Designing a minibinder against SecB

An isoleucine on an exposed strand of SecB, the bacterial protein-export chaperone, offers a binder both a backbone to pair with and a nonpolar side chain to pack against. Our 88-residue minibinder starts with its third strand lying alongside it.

Target sequence: MSYKIIGKYIKYLEFKIPNPKTFSLLSKNISNYKINIDIQSNQLKEKIIEVETTLKLVPVKNDSENIITKIIYSSIIELKDGITKKKEIEKIILIKVPSEIYPELRKIFIFVFENSGFKDIKISNNIDFQKLYNLKKSQ

Starting binder: MKKFSFMTVEEALELAKEYQKEYAKNGKKEPRVLDFVIGLGILREEKNGKYRPRINARFINPIGKSEEEIKEAAKEALKEIKEELKKN

Structure prediction before any mutation:
Amino acid sequence: MSYKIIGKYIKYLEFKIPNPKTFSLLSKNISNYKINIDIQSNQLKEKIIEVETTLKLVPVKNDSENIITKIIYSSIIELKDGITKKKEIEKIILIKVPSEIYPELRKIFIFVFENSGFKDIKISNNIDFQKLYNLKKSQ
Amino acid sequence: MKKFSFMTVEEALELAKEYQKEYAKNGKKEPRVLDFVIGLGILREEKNGKYRPRINARFINPIGKSEEEIKEAAKEALKEIKEELKKN
Repeated sequence: MSYKIIGKYIKYLEFKIPNPKTFSLLSKNISNYKINIDIQSNQLKEKIIEVETTLKLVPVKNDSENIITKIIYSSIIELKDGITKKKEIEKIILIKVPSEIYPELRKIFIFVFENSGFKDIKISNNIDFQKLYNLKKSQ
Repeated sequence: MKKFSFMTVEEALELAKEYQKEYAKNGKKEPRVLDFVIGLGILREEKNGKYRPRINARFINPIGKSEEEIKEAAKEALKEIKEELKKN
């Protein structure tokens, strides 16, 4: 393997249902939210990288009555010896790590909603990060 | 110097069509899920030798939407991604 995940943790979790009306309408209104995925990295040491995978709900219409849901899941990775090319490291950060941890991030998302009285919440079991990356165009 | 790569509206529409085909193949169950059309921004920072890859993407449910609705949603998603990437 070209890398190893040596640590994982919830770096940030925000969930807010602002009032009872928003709560009572949530089953109807949840489909009006879009999912935002943000993957970014922080170099910690020469071979140690933090990969932050953020899942956020984004309302179609910006309104103070909207729920807030944002999760940043942090993966601390160690690159194997010989992994030095930027394109190879880019694929690890943007494809391999997010693909490996997405099931855990999905479970956190579902757990929060289920324990807030919103049963049967579903998001896709898988995100095809390889396909996302393949649509990227060079500068 | 910042480097950006963005999915086009046409690419987003193609992904939406792929998703619609998969949905039809797997039965047309009414979703209770948040589902996907992809807007993509890549930031790769090479100034000063730093290397910091990033994706910022939006996912929109294409089921039950017309081609025009998907295109409009993709345009808005790409606009939002471009604004978000300028902040960071």

All structures and binding effects here are computed estimates, and none has been tested by experiment. Each trial makes substitutions in the binder, starting from the best design so far.

1. Arg54Leu replaces a third-strand arginine that forms a salt bridge with target Asp38 and a hydrogen bond with target Gln40. In the prediction, this looks like a large step backward, and it is dropped. No reliable docked arrangement emerges. Leucine can make neither polar interaction, which probably contributes.

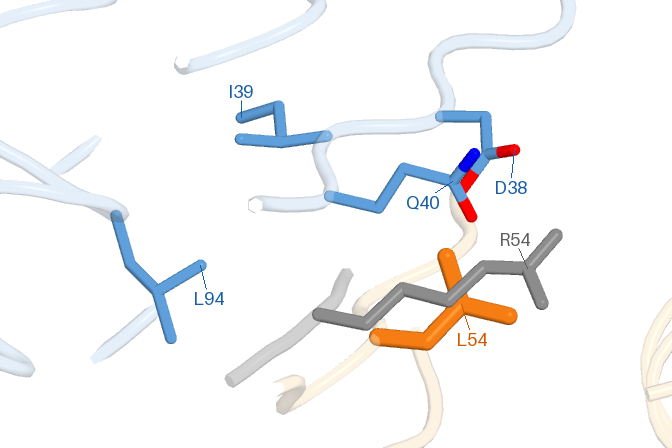
Arg54Leu laid onto the earlier pose, with the old side chain gray, the new one orange, and target Asp38, Ile39, Gln40 and Leu94 blue. Here and below, any dashes link polar atoms that lie close in one sampled model; the description keeps to bonds found in a majority of the models.

2. Ile55Pro changes the next residue, which pairs with the backbone of target Ile39 and rests against that side chain and target Leu94. Predicted binding is far lower, so isoleucine stays. The complex cannot be modeled with confidence, plausibly because proline lacks the amide hydrogen used in strand pairing.

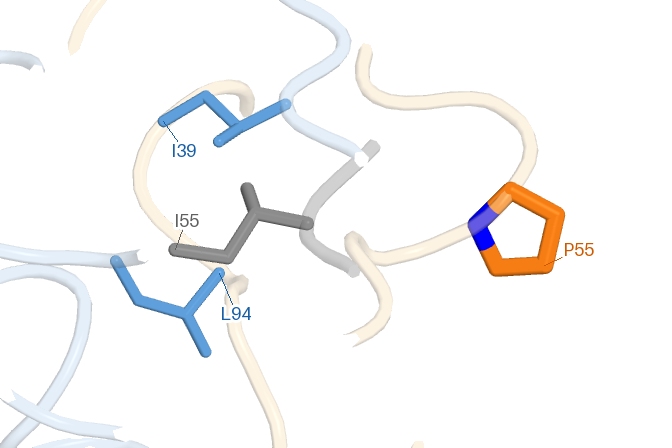
Ile55Pro laid onto the earlier pose, beside target Ile39 and Leu94.

3. Tyr51Gln and Arg54Ile replace a tyrosine lying against target Lys86 and Glu90, and the arginine paired with target Asp38. This variant is predicted to bind worse and is dropped. Gln51 only grazes target Lys86, Ile54 touches target Gln40, and binder Arg58 trades its hydrogen bond to target Asn36 for the Asp38 salt bridge. Either substitution could be responsible.

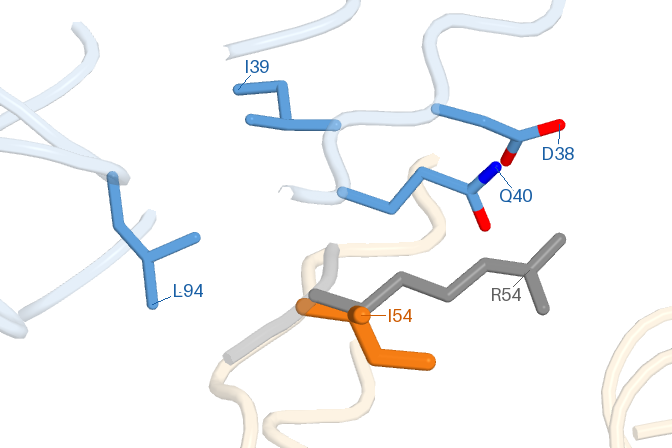
Arg54Ile with target Asp38, Ile39, Gln40 and Leu94.

4. Leu40Glu alters a second-strand residue that contacts target Leu132 and Leu135. All told, the variant is expected to bind much more weakly, and it is set aside. It has no dependable pose, perhaps because a carboxylate is costly to bury against leucines.

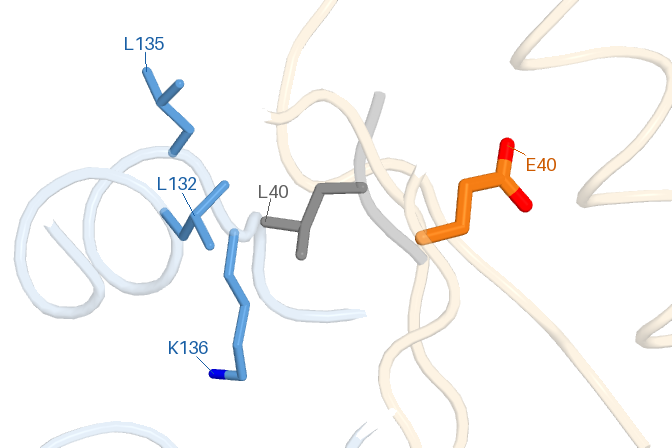
Leu40Glu laid onto the earlier pose, near target Leu132, Leu135 and Lys136.

5. Arg54Phe puts a ring where arginine meets target Asp38 and Gln40. When it is introduced, the modeled complex is weaker, so arginine remains. Phe54 leans on target Gln40, while binder Arg58 picks up target Asp38. Leucine, isoleucine and phenylalanine variants all lose, suggesting that packing cannot replace the polar interactions here.

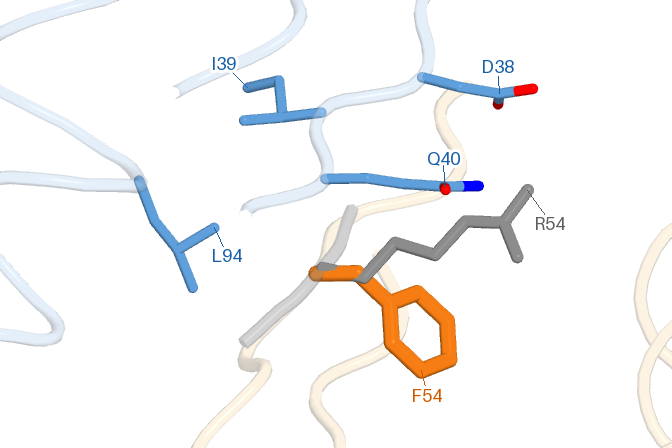
Arg54Phe with target Asp38, Ile39, Gln40 and Leu94.

6. Pro53Lys replaces a third-strand proline nestled against Glu90, Ile93 and Leu94 on a target helix. In this variant, the binder's predicted hold is far weaker, and proline is retained. No convincing pose is found; a charged side chain probably suits this largely nonpolar patch poorly.

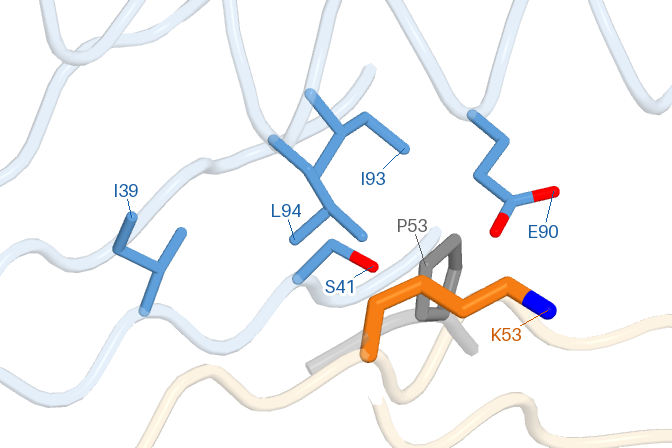
Pro53Lys with target Ile39, Ser41, Glu90, Ile93 and Leu94.

7. Ala57Gly removes the methyl group from a third-strand residue paired with the backbone of target Ile37. The mutant looks like a step backward in the prediction and is discarded. Pairing survives, and binder Leu34 even gains backbone bonds to target Ser124, so the contacts do not explain the loss. Glycine may make the strand too flexible.

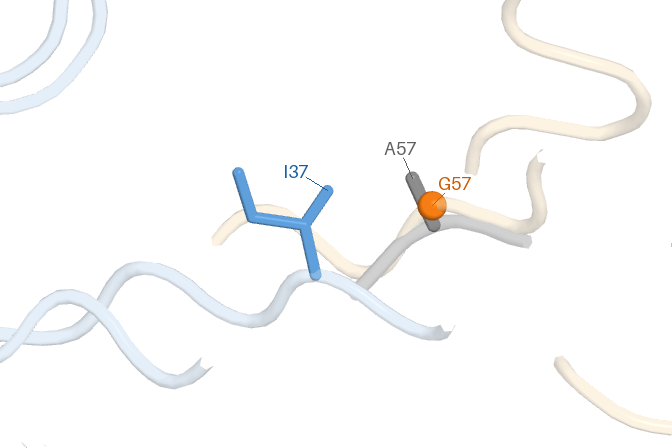
Ala57Gly beside target Ile37.

8. Leu40Gly removes the side chain touching target Leu132 and Leu135. For this substitution, predicted binding is much higher, making it the best design so far. Gly40 has no lasting target contact, but binder Ile42 now reaches target Tyr133 and Lys137, and binder Ile55 reaches target Leu132, although some packing is lost elsewhere. Removing bulk may let the surfaces settle closer, which glutamate would not allow.

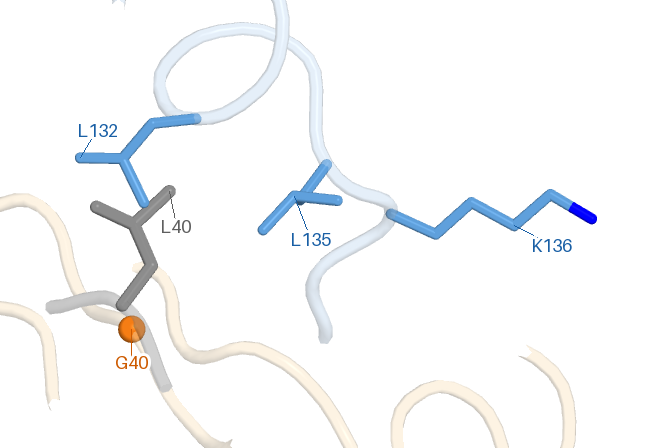
Leu40Gly with target Leu132, Leu135 and Lys136.

9. Phe4Trp enlarges a first-strand residue that just brushes target Gln139. The variant is predicted to bind worse and is dropped. Trp4 finds no stable partner on the target and, among other shifts, binder Ile42 loses target Lys137. The larger ring may disturb the fit indirectly.

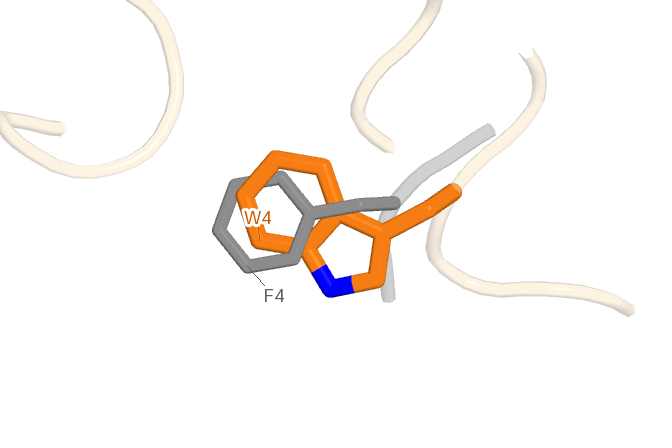
Phe4Trp, with no target residue close enough to draw.

10. Leu34Ala and Pro53Phe change a loop leucine touching target Ile35 and Ile123, and the proline against target Glu90, Ile93 and Leu94. All told, computed binding is far weaker, and neither is carried forward. The binder docks differently, with Phe53 pairing with target Ile39 and Ala34 scarcely reaching target Lys122. Losing the loop's nonpolar anchor may matter, but this trial cannot separate the substitutions.

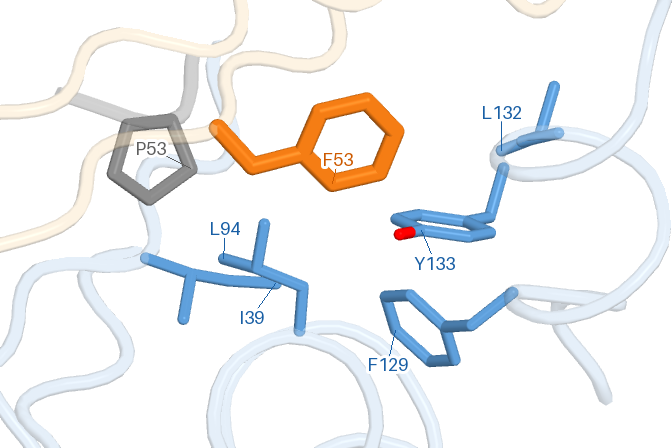
Pro53Phe with the old binder laid onto the new pose, near target Ile39, Leu94, Phe129, Leu132 and Tyr133.

11. Ser5Tyr and Phe59Val replace a first-strand serine touching target Lys137 and a third-strand ring touching target Ile37 and Ile127. With both introduced, the modeled complex is weaker, so both are dropped. Tyr5 meets target Ser138 instead, and binder Glu11 loses target Leu135 and Lys136. Val59 keeps its backbone bond to target Ile35 but falls short of Ile127. Either change could account for the loss.

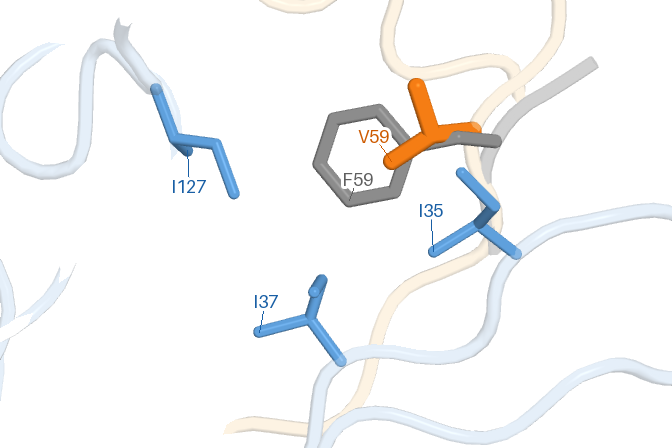
Phe59Val with target Ile35, Ile37 and Ile127.

12. Arg32Tyr and Tyr51Lys come together. The loop arginine lies near target Arg106, bonds to the backbone of target Ile123 and touches target Ser124; the tyrosine rests on target Lys86 and bonds to target Glu90. The binder's predicted hold is far weaker, and the pair is rejected. Tyr32 makes no persistent contact, and Lys51 hardly meets the like-charged target Lys86. The lost interactions probably outweigh any relief of repulsion near target Arg106.

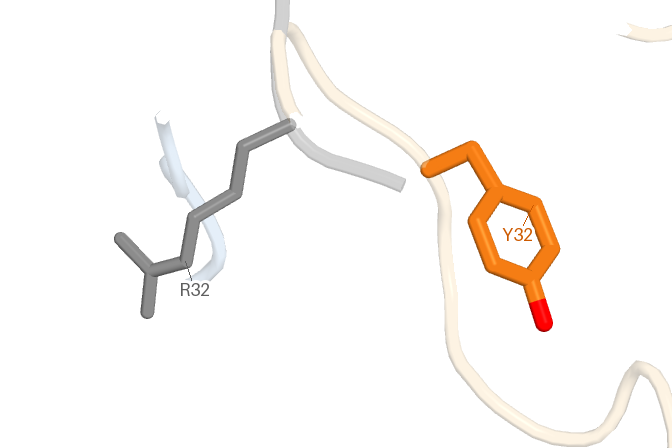
Arg32Tyr with the old binder laid onto the new pose and no target residue close enough to draw.

13. Ile55Leu moves a branch in the side chain touching target Ile39, Leu94 and Leu132. In the prediction it looks like a wash, and the best design so far stands. Leucine keeps the same packing partners and backbone bond, which likely explains the tolerance.

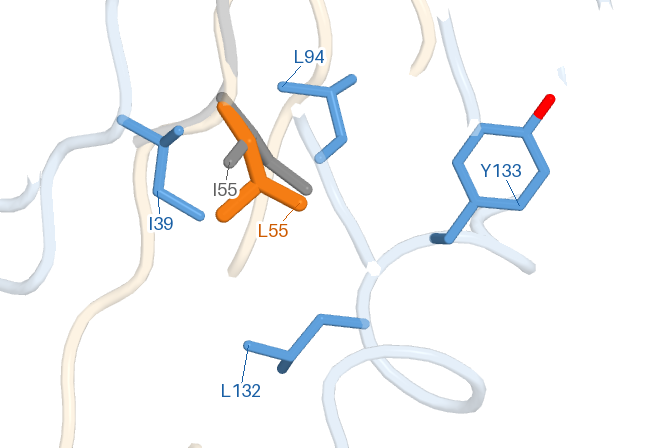
Ile55Leu with target Ile39, Leu94, Leu132 and Tyr133.

14. Val33Leu and Ile55Leu lengthen a loop valine touching target Ile35 and repeat the swap beside target Ile39, Leu94 and Leu132. For this pair, predicted binding is higher, and both enter the best design so far. Leu33 contacts target Ile35, Phe109, Ile121, Lys122 and Ile123, and its backbone bonds to target Lys122 and Ser124. Since Ile55Leu alone changes little, the longer reach at position 33 probably supplies the gain.

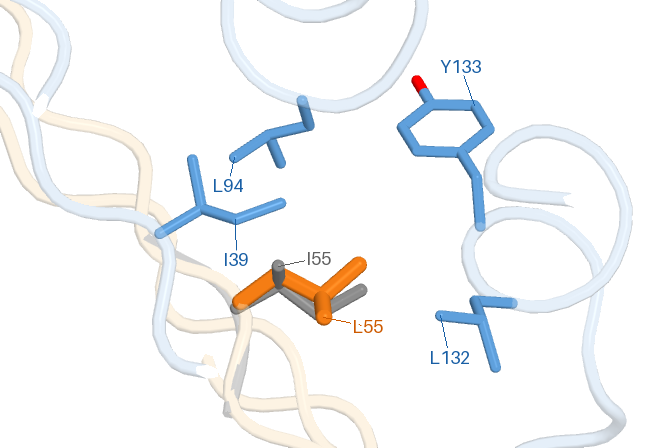
Ile55Leu in the double variant, with target Ile39, Leu94, Leu132 and Tyr133.

15. Tyr51Leu and Pro53Phe alter the residues facing target Lys86, Glu90, Ile93 and Leu94. The prediction shows no real gain or loss, and neither is adopted. Phe53 adds packing with target Ile89 and backbone pairing with target Ser41. Leu51 gains a backbone bond to target Gln43 but lacks tyrosine's hydrogen bond to target Glu90, so the effects may cancel.

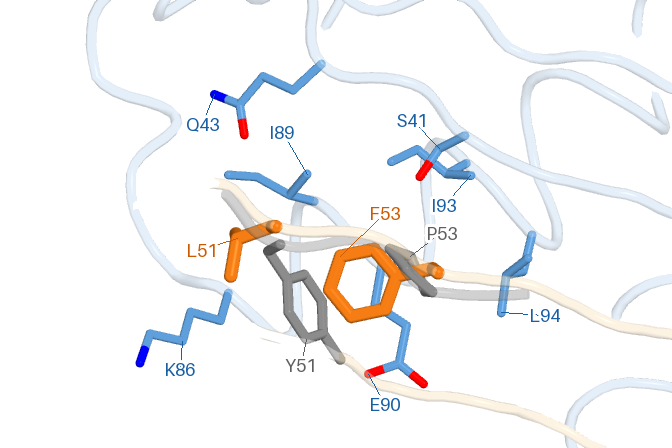
Pro53Phe and Tyr51Leu with target Ser41, Gln43, Lys86, Ile89, Glu90, Ile93 and Leu94.

16. Pro53Phe and Asn56Leu replace the same helix-facing proline and a third-strand asparagine hydrogen-bonded to target Asn36 and Asp38. All told, the variant is expected to bind about the same, and it is not kept. Phe53 extends to target Lys86 and Ile89, while Leu56 merely rests on target Asp38. Added packing may offset the lost hydrogen bonds.

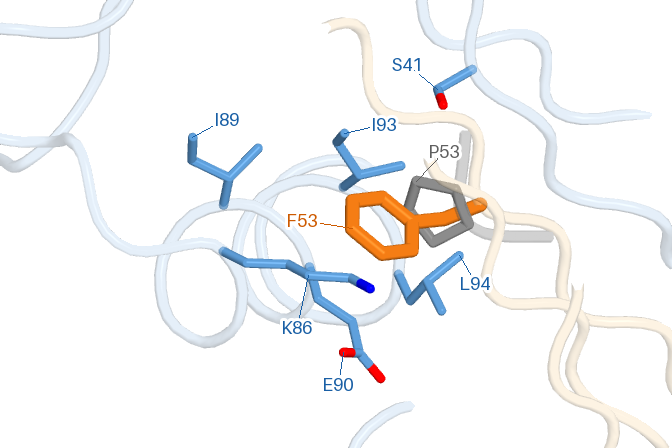
Pro53Phe with target Ser41, Lys86, Ile89, Glu90, Ile93 and Leu94.

The best design overall comes from trial 14. It carries Val33Leu, Leu40Gly and Ile55Leu and is predicted to bind far better than the start.

Final binder: MKKFSFMTVEEALELAKEYQKEYAKNGKKEPRLLDFVIGGGILREEKNGKYRPRLNARFINPIGKSEEEIKEAAKEALKEIKEELKKN

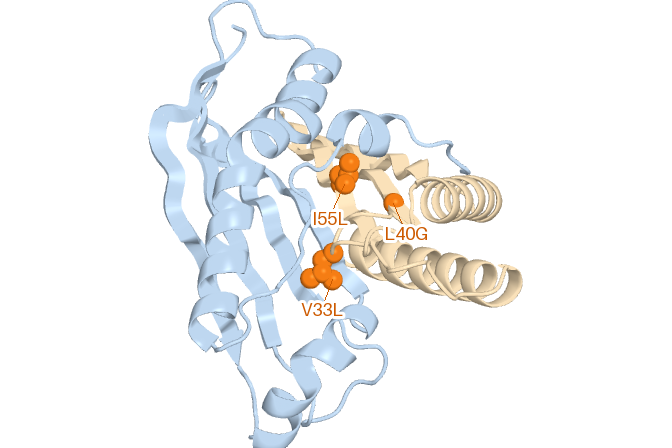
The final complex, with the target pale blue, the binder pale orange, and side chains that differ from the start as orange spheres.

What does SecB want from a binder? The predictions favor a strand whose positions 55, 57 and 59 pair with the backbones of target Ile39, Ile37 and Ile35. Along that binder strand, they favor isoleucine or leucine at 55, alanine over glycine at 57, and arginine at 54 opposite target Asp38. Position 53 suits a nonpolar residue, either proline or, in some combinations, phenylalanine.

Elsewhere on the binder, they favor leucine at 33, reaching toward target Phe109, and glycine at 40, apparently leaving room near target Leu132. Keeping binder Arg32, Leu34, Tyr51 and Phe59 is prudent, though that evidence comes only from paired substitutions, and leucine at 51 is tolerated in one pair. The predictions argue against proline at 55, glutamate at 40, lysine at 53, tryptophan at 4, and nonpolar replacements for binder Arg54.